Scientist: The target is a bacterial pyridoxamine 5'-phosphate oxidase N-terminal domain-containing protein: MNLKDYFENNKGRGILATADKEGKVDVAVFSRPHIMDEETIAFIMPDRLTHHNLQSNNHAAYLFMEDGPEYKGVRLFLSKFREEKDTELLHSIRRRRYSSKEETEEEPRFLVFFKVDKILPLIGAGDK

The starting antibody Fv, numbered sequentially along each chain, is: VH: QVELVQSGAEVKKPGESLKISCKGSGYSFNSSAIGWVRQAPGKGLEWMGIILLSFDFIRYSPSFQGQVTISADKSISTAYLQWSSLKASDTAMYYCARYTFLAPSFNLDYWGQGTLVTVSS VL: DIALTQPASVSGSPGQSITISCTGTSSDVEYINYISWYQQHPGKAPKLMIYEVSKRLSGVSNRFSGSKSGNTASLTISGLQAEDEADYYCSSFPFKDIIEVFGGGTKLTVL

A model of the two together, with the target as the first chain:
């Protein structure tokens, strides 16, 4: 599956699931990922529970549900391998998205990179 | 079979414009990044800049900022390097190369064959 | 300001081991973790050999090894062979700045 084309051609809502080192699960709403290459995606996230969990447990899952009445979408199974703070890319993206005065007091933001381990359809019996 | 195929050698005069190309195939070009590297005759590699296609983001080496333009046409999987007015000192081999994560590092794993640009009176 | 300094040339005889150094002048230790090594034969494009200091790309001979100490990375070639005669470049891409820096290159001569 070409993830860049998929997310460019489909509107929807996404949820990123993470867990702490003891396996206590959390979910948060996340927009579509930035595609870095065929096996790599990135999310921009503030220093909150999602980011905290990823400091002790690199595993995550991204569920994306396409707009519309049908249950169509994907599930991405992810392993964090790197993150960056204060990168020029983050500054460029922030400037384009928040050029208005709506930008709040600057919470630290992180560009967090994941390997895509597995892709399953939103609805499906995927093998373990 | 990742492949980067560059446009052919160019012989130009000072003051002329030039646009050279780098066409990628065998991978998802539009979710990747392309770097441009110069090598003057008998000299080392010089990084010129990068285009991160997923972000529509271009970053130039300070040494080349304002000297060249990096661009791409995603519909034909092609990146470009362009001069508005060539100088004799622009005589060099120009490589394009693909960035990819060999996690956790970000590296130039596939290189084009190079485009020799010769600028002489 | 990140700059990577390499010796201009090194030489060795077949079967010997040689080491090529790559020394940073920046206090930013992040660049050290992302040192890569490229090999370039005359008239050819560079070839990625080693990434993340010491990891060999698939298909690269185990005669090539990378290491670091302080702000210096090293490429070691054991069992030197005639085909190892090439130019070798270190580089670093600390993704924070989105700028790649190449060392000046080292010409390896096999005597």
């Amino acid at each position: 599956m070409n993830l860049k084309d998929y997310f460019e051609n489909n509107k929807g809502r996404g949820i990123l699931a993470t867990a702490d080192k003891e396996g206590k699960v959390d979910v948060a709403v996340f927009s579509r990922p930035h595609i870095m290459d065929e096996e790599t995606i990135a999310f921009i996230m503030p220093d909150r529970l999602t980011h905290h969990n990823l400091q002790s447990n690199n595993h995550a899952a991204y569920l994306f549900m396409e707009d519309g009445p049908e249950y169509k979408g994907v599930r991405l199974f992810l392993s964090k391998f790197r993150e960056e703070k204060d990168t020029e890319l983050l500054h460029s993206i922030r400037r384009r998205r928040y050029s208005s005065k709506e930008e709040t007091e600057e919470e630290p933001r992180f560009l967090v990179f994941f390997k895509v381990d597995k892709i399953l359809p939103l609805i499906g019996a995927g093998d373990k | 079979q990742v492949e980067l195929v560059q446009s052919g050698a160019e012989v130009k005069k000072p003051g002329e414009s030039l646009k050279i190309s780098c066409k990628g195939s065998g991978y998802s070009f539009n979710s990747s990044a392309i770097g441009w590297v110069r090598q003057a005759p008998g000299k080392g590699l010089e990084w010129m800049g990068i285009i991160l296609l997923s972000f529509d983001f271009i970053r130039y080496s300070p040494s080349f900022q304002g000297q060249v333009t990096i661009s791409a046409d995603k519909s034909i999987s092609t990146a470009y390097l362009q001069w508005s007015s060539l100088k004799a000192s622009d005589t060099a081999m120009y490589y394009c190369a693909r960035y990819t994560f060999l996690a956790p590092s970000f590296n130039l794993d596939y290189w084009g064959q190079g485009t020799l640009v010769t600028v002489s009176s | 300001d990140i700059a990577l300094t390499q010796p201009a040339s090194v030489s060795g005889s077949p079967g010997q081991s040689i080491t090529i150094s790559c020394t940073g002048t920046s206090s930013d230790v992040e660049y050290i973790n992302y040192i890569s090594w490229y090999q370039q034969h005359p008239g050819k494009a560079p070839k990625l050999m080693i990434y993340e200091v010491s990891k060999r790309l698939s298909g690269v001979s185990n005669r090539f090894s990378g290491s670091k100490s302080g702000n210096t990375a090293s490429l070691t070639i054991s069992g030197l062979q005639a085909e190892d005669e090439a130019d070798y470049y270190c580089s670093s891409f600390p993704f924070k700045d989105i700028i790649e820096v190449f060392g000046g290159g080292t010409k390896l001569t096999v005597l």

Colleague: All structures and effects on binding described here are computed predictions, not laboratory measurements.

Scientist: The first candidate changes VH serine 32 to tyrosine. The serine only grazes target Met36. What happens?

Colleague: Computed binding goes up, and the swap is kept. The tyrosine lies against target Asp37 and Glu38, probably covering surface that serine is too short to reach.

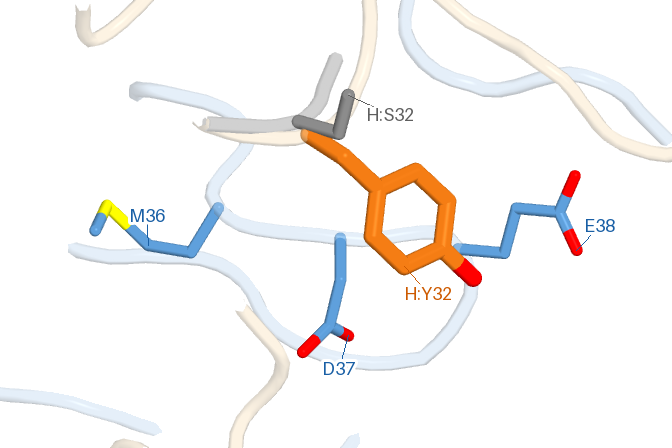
VH serine 32 to tyrosine is shown with the old side chain gray, the new one orange, and target Met36, Asp37 and Glu38 blue. Each close-up shows one of several predicted models, with close polar atoms joined by dashes; the discussion ignores those that don't recur across predictions.

Scientist: Next door, VH Ser31 rests on target Asp37, and their backbones share a hydrogen bond. What about serine 31 to histidine?

Colleague: Predicted affinity decreases sharply. Histidine hydrogen-bonds to target Asn2 and the Lys4 backbone and touches Ile35, but the Asp37 contacts disappear, and VH Ser28 loses target Glu38. The larger side chain may pull this loop off the acidic stretch.

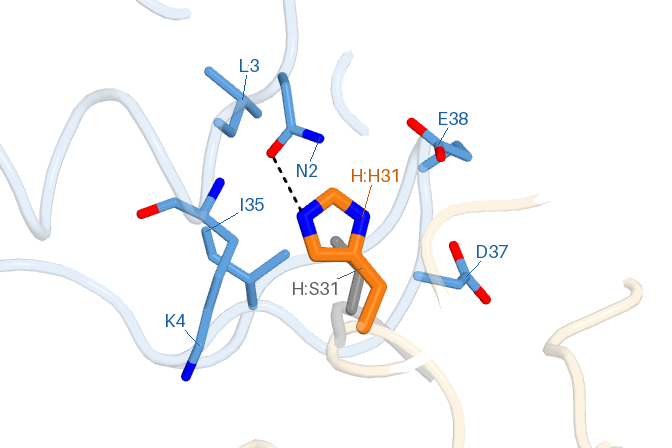
VH serine 31 to histidine is shown near target Asn2, Lys4, Ile35, Asp37 and Glu38.

Scientist: VH Phe101 sits against target Met36, Thr40, Phe81 and Phe113, with its backbone bonded to Asp37. How does phenylalanine 101 to valine fare?

Colleague: It underperforms the best design so far in silico. Valine keeps the backbone bond and still meets target Thr40 and Phe81, but misses Met36 and Phe113. VH Phe106 picks up target Arg82 and Phe113, apparently without making up for the missing ring.

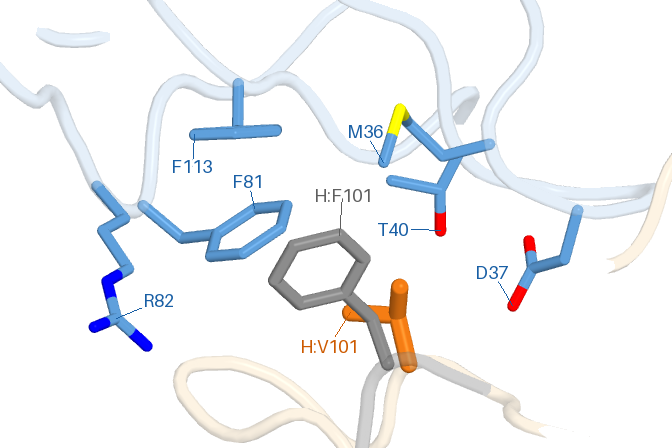
VH phenylalanine 101 to valine is shown among target Met36, Thr40, Phe81 and Phe113.

Scientist: And VH proline 104 to alanine? The proline leans on target Arg82 and hydrogen-bonds to it through the backbone.

Colleague: That is predicted to be helpful, so it carries forward. The hydrogen bond survives, although the packing is lost, as is that of VH Ala103 against target Phe81. The contacts don't explain the gain; perhaps the loop settles more easily without proline's constraint.

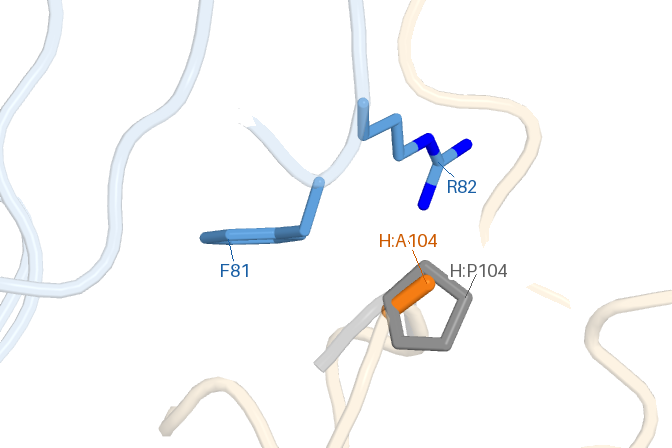
VH proline 104 to alanine is shown beside target Phe81 and Arg82.

Scientist: In CDR-H2, VH Ser54 touches target Ile35 and hydrogen-bonds to its backbone. What does serine 54 to leucine do?

Colleague: Computed binding goes down steeply. The complex has no reliable predicted arrangement, so I can't describe new contacts. Leucine lacks the hydroxyl for that bond and may be too bulky so near the target's backbone.

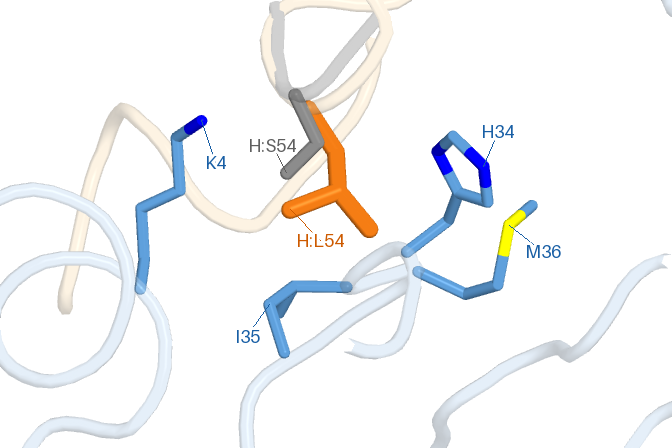
VH serine 54 to leucine is laid onto the earlier design's pose beside target Lys4, His34, Ile35 and Met36.

Scientist: Back at the ring facing target Met36, Phe81 and Phe113, what about VH phenylalanine 101 to leucine?

Colleague: This candidate underperforms badly in silico, and its placement on the target is uncertain. Hydrophobicity alone seems insufficient here, though why leucine fares worse than the smaller valine is unclear.

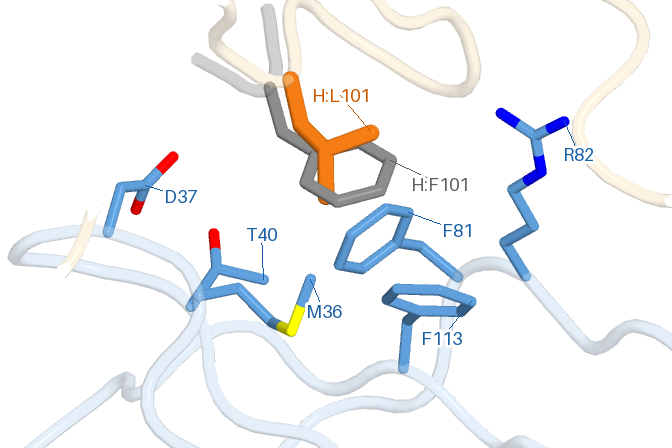
VH phenylalanine 101 to leucine is shown with target Met36, Thr40, Phe81 and Phe113.

Scientist: VL Phe93 makes only glancing contact with target Arg82. What follows from phenylalanine 93 to threonine?

Colleague: The swap is predicted to be very harmful. Threonine has no lasting target contact, and across the interface VH Ser28 and Ser31 lose their backbone bonds to target Glu38 and Asp37. The ring may support the antibody's own loop arrangement.

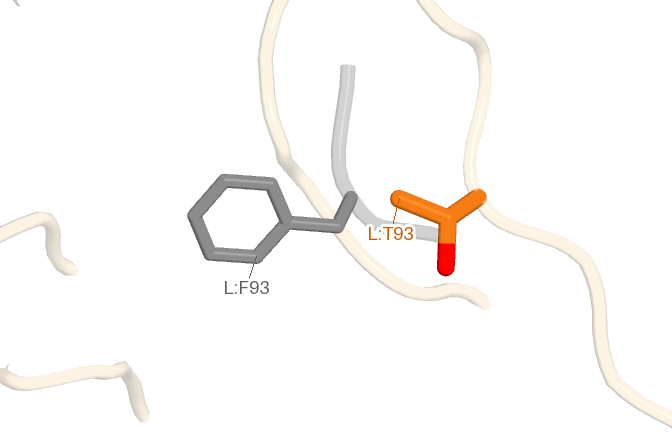
VL phenylalanine 93 to threonine is shown with no target residue close enough to draw.

Scientist: VL Ile98 lies against target Leu89. How about isoleucine 98 to aspartate?

Colleague: Predicted affinity decreases a great deal. Aspartate bonds to the backbones of target Glu88 and Leu89, and VH Asp56 gains a salt bridge to target Arg96. However, VH Phe55 loses target Leu89, and VH Ser54 loses its packing against target Ile35. A negative charge between a leucine and a glutamate probably costs more than the new bonds return.

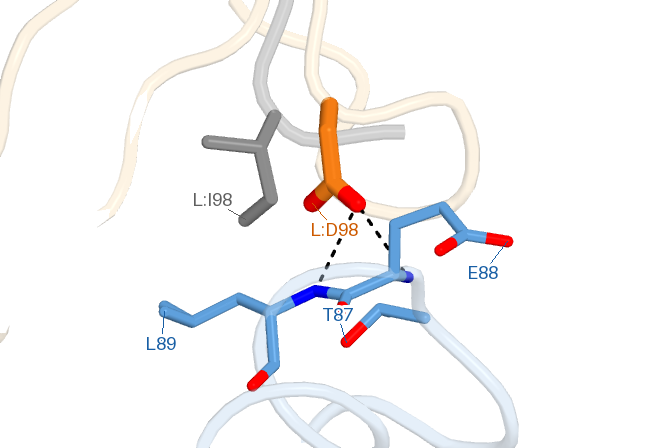
VL isoleucine 98 to aspartate is shown beside target Thr87, Glu88 and Leu89.

Scientist: VH Leu53 just brushes target Lys4. What happens with leucine 53 to asparagine?

Colleague: It is predicted to be harmless but offers no gain, so leucine stays. Asparagine makes equally faint contact, suggesting that this side chain contributes little.

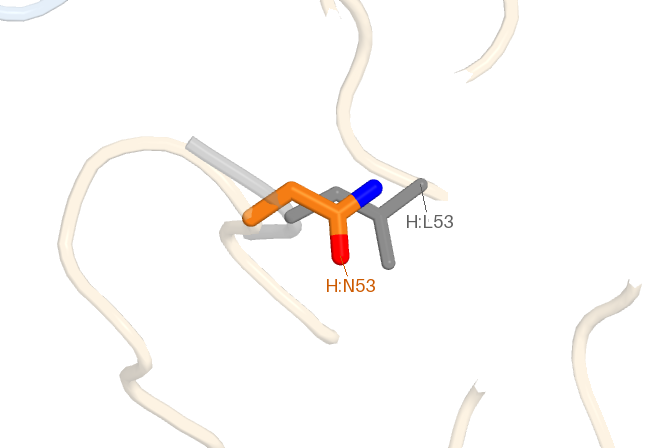
VH leucine 53 to asparagine is shown with no target residue near enough to draw.

Scientist: What about VH phenylalanine 101 to tryptophan, on the patch around target Met36 and Phe113?

Colleague: Computed binding goes down. Tryptophan retains phenylalanine's contacts and adds target Arg82, while VH Phe106 loses target Met36. The larger ring may crowd its neighbours.

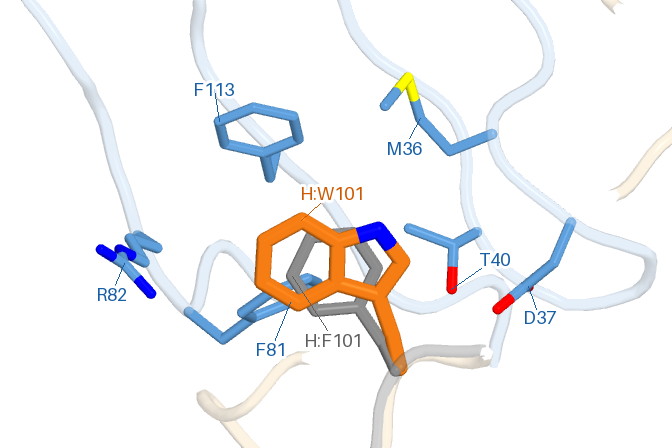
VH phenylalanine 101 to tryptophan is shown among target Met36, Phe81, Arg82 and Phe113.

Scientist: VL Lys96 hydrogen-bonds backbone to backbone with target Glu88. How does lysine 96 to histidine compare?

Colleague: It underperforms in silico. That bond remains, and histidine adds others to the backbones of target Lys85 and Asp86, so the contacts don't account for the drop. Lysine's positive charge may suit this acidic region better.

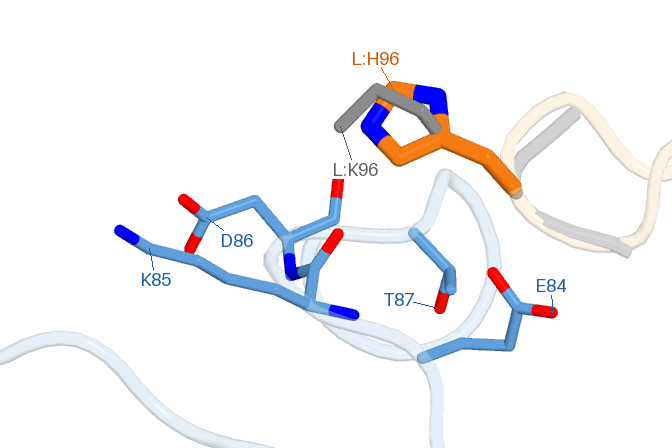
VL lysine 96 to histidine is shown near target Glu84, Lys85, Asp86 and Thr87.

Scientist: And VH phenylalanine 101 to tyrosine, where the ring meets target Met36, Thr40, Phe81 and Phe113?

Colleague: There is a large decrease in predicted affinity. Tyrosine touches the same residues, which leaves the cause unclear. One possibility is that its hydroxyl is buried without a good hydrogen-bond partner.

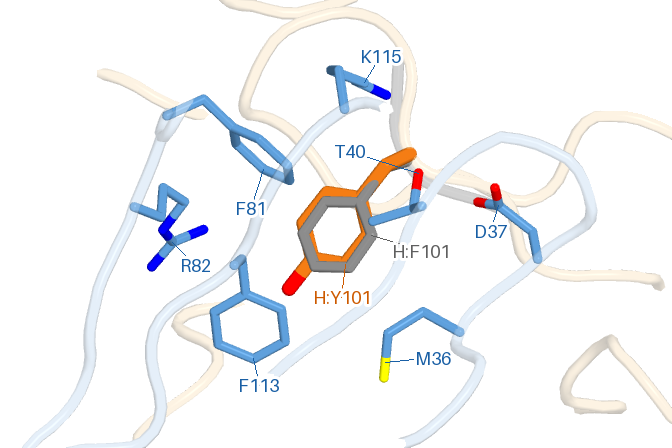
VH phenylalanine 101 to tyrosine is shown with target Met36, Thr40, Phe81, Phe113 and Lys115.

Scientist: Returning to the contact with target Leu89, what does VL isoleucine 98 to valine do?

Colleague: Computed binding is about level, and isoleucine stays. Valine rests against target Glu88 and Leu89, so a slightly smaller nonpolar side chain seems to serve as well.

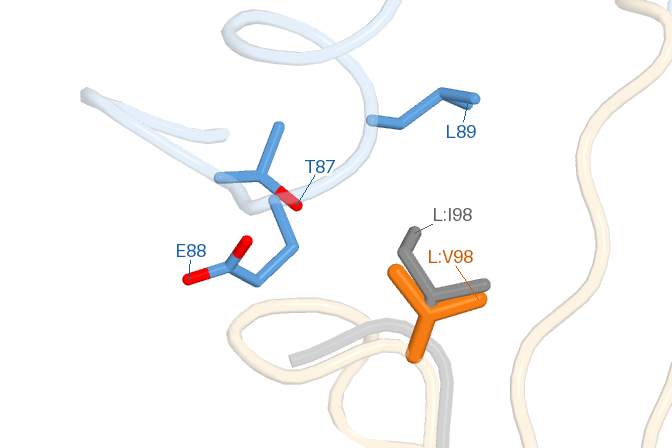
VL isoleucine 98 to valine is shown beside target Thr87, Glu88 and Leu89.

Scientist: VH Thr100 hydrogen-bonds to target Asp37. What comes of threonine 100 to lysine?

Colleague: Predicted affinity increases, making this the best design so far. Lysine forms salt bridges with target Asp37 and Glu39, and its length and charge likely suit that acidic loop. VH Tyr32 also gains a bond to the target's Glu38 backbone, and VH Lys74 no longer sits close to the like-charged target Lys4.

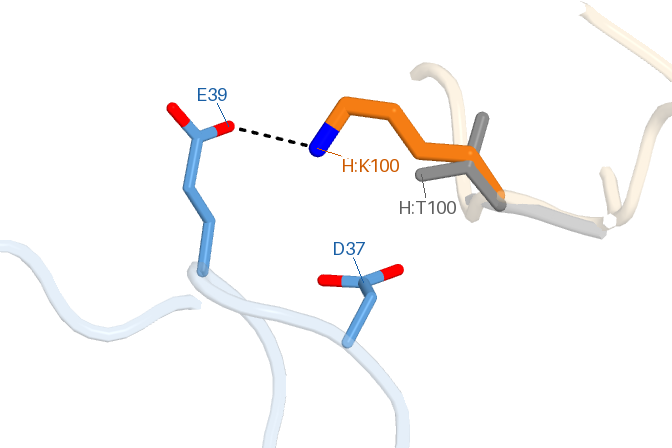
VH threonine 100 to lysine is shown with target Asp37 and Glu39.

Scientist: The next candidate combines VH alanine 103 to glycine with VL proline 94 to isoleucine. The alanine skims target Phe81, and the proline has no consistent target contact. How does the pair do?

Colleague: It outperforms the best design so far in silico, and both swaps are kept. Neither new residue touches the target more than before. Elsewhere, the VH Asp56 backbone bonds to target Arg96, and target Glu88 trades VH Phe57 for VL Ile98. Altered loop shape may be responsible, but neither swap can be credited alone.

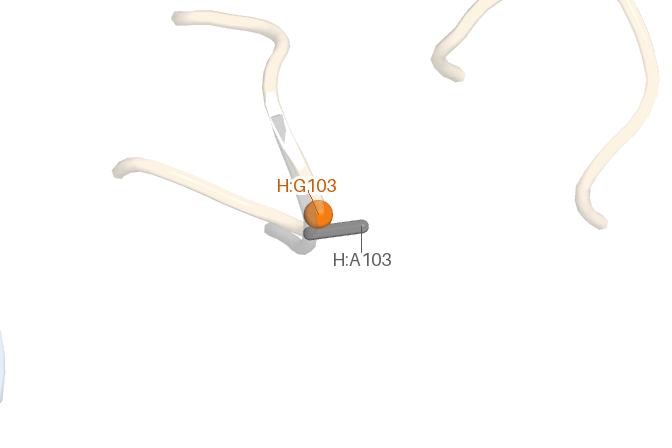
VH alanine 103 to glycine is shown with no target residue close enough to draw.

Scientist: VH Ser28 hydrogen-bonds to target Asn2 and meets Glu38 through packing and a backbone bond. What about serine 28 to aspartate?

Colleague: Predicted affinity is essentially unchanged, so serine stays. Aspartate makes the same contacts, suggesting that either small polar residue fits.

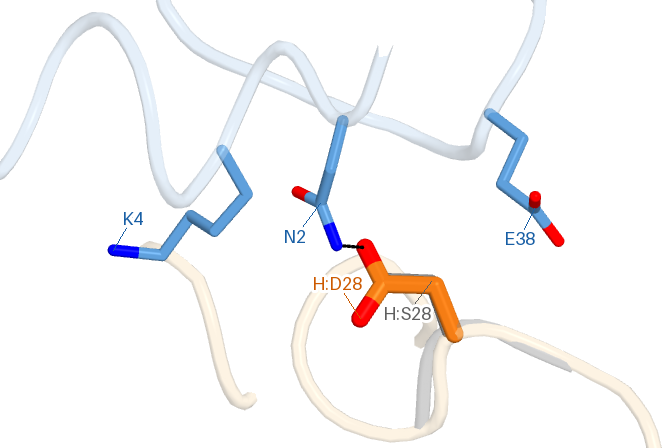
VH serine 28 to aspartate is shown near target Asn2, Lys4 and Glu38.

Scientist: Which design comes out best overall?

Colleague: The one with VH Tyr32, Lys100, Gly103 and Ala104, plus VL Ile94. It far outperforms the start in silico, with a confidently predicted interface: VH: QVELVQSGAEVKKPGESLKISCKGSGYSFNSYAIGWVRQAPGKGLEWMGIILLSFDFIRYSPSFQGQVTISADKSISTAYLQWSSLKASDTAMYYCARYKFLGASFNLDYWGQGTLVTVSS VL: DIALTQPASVSGSPGQSITISCTGTSSDVEYINYISWYQQHPGKAPKLMIYEVSKRLSGVSNRFSGSKSGNTASLTISGLQAEDEADYYCSSFIFKDIIEVFGGGTKLTVL

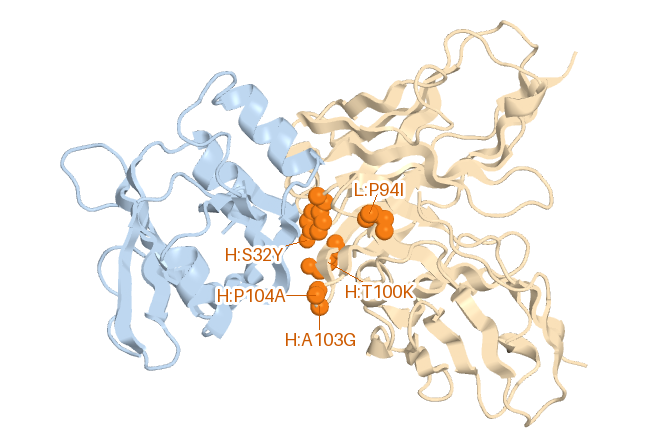
The final complex is shown with the target pale blue, the binder pale orange, and side chains that differ from the start as orange spheres.

Scientist: So what does this target want from a binder?

Colleague: The predictions favor phenylalanine at VH 101, against target Met36, Thr40, Phe81 and Phe113, over valine, leucine, tryptophan or tyrosine. VH Phe55 and VL Phe95 also cover Met36, though neither is varied here. Target Leu89 is best met by nonpolar residues, including isoleucine or valine at VL 98.

Along the target's acidic loop, Asp37 to Glu39, they favor lysine at VH 100 and tyrosine at VH 32, with small serines at VH 31 and 54 where the target's backbone comes close. They also prefer alanine to proline at VH 104, and support VH Gly103 with VL Ile94 as a pair.

They argue against bulk at VH 31 or 54, aspartate at VL 98, histidine at VL 96, and giving up VL Phe93 just because it hardly meets the target. Extra hydrogen bonds alone do not reliably raise predicted affinity.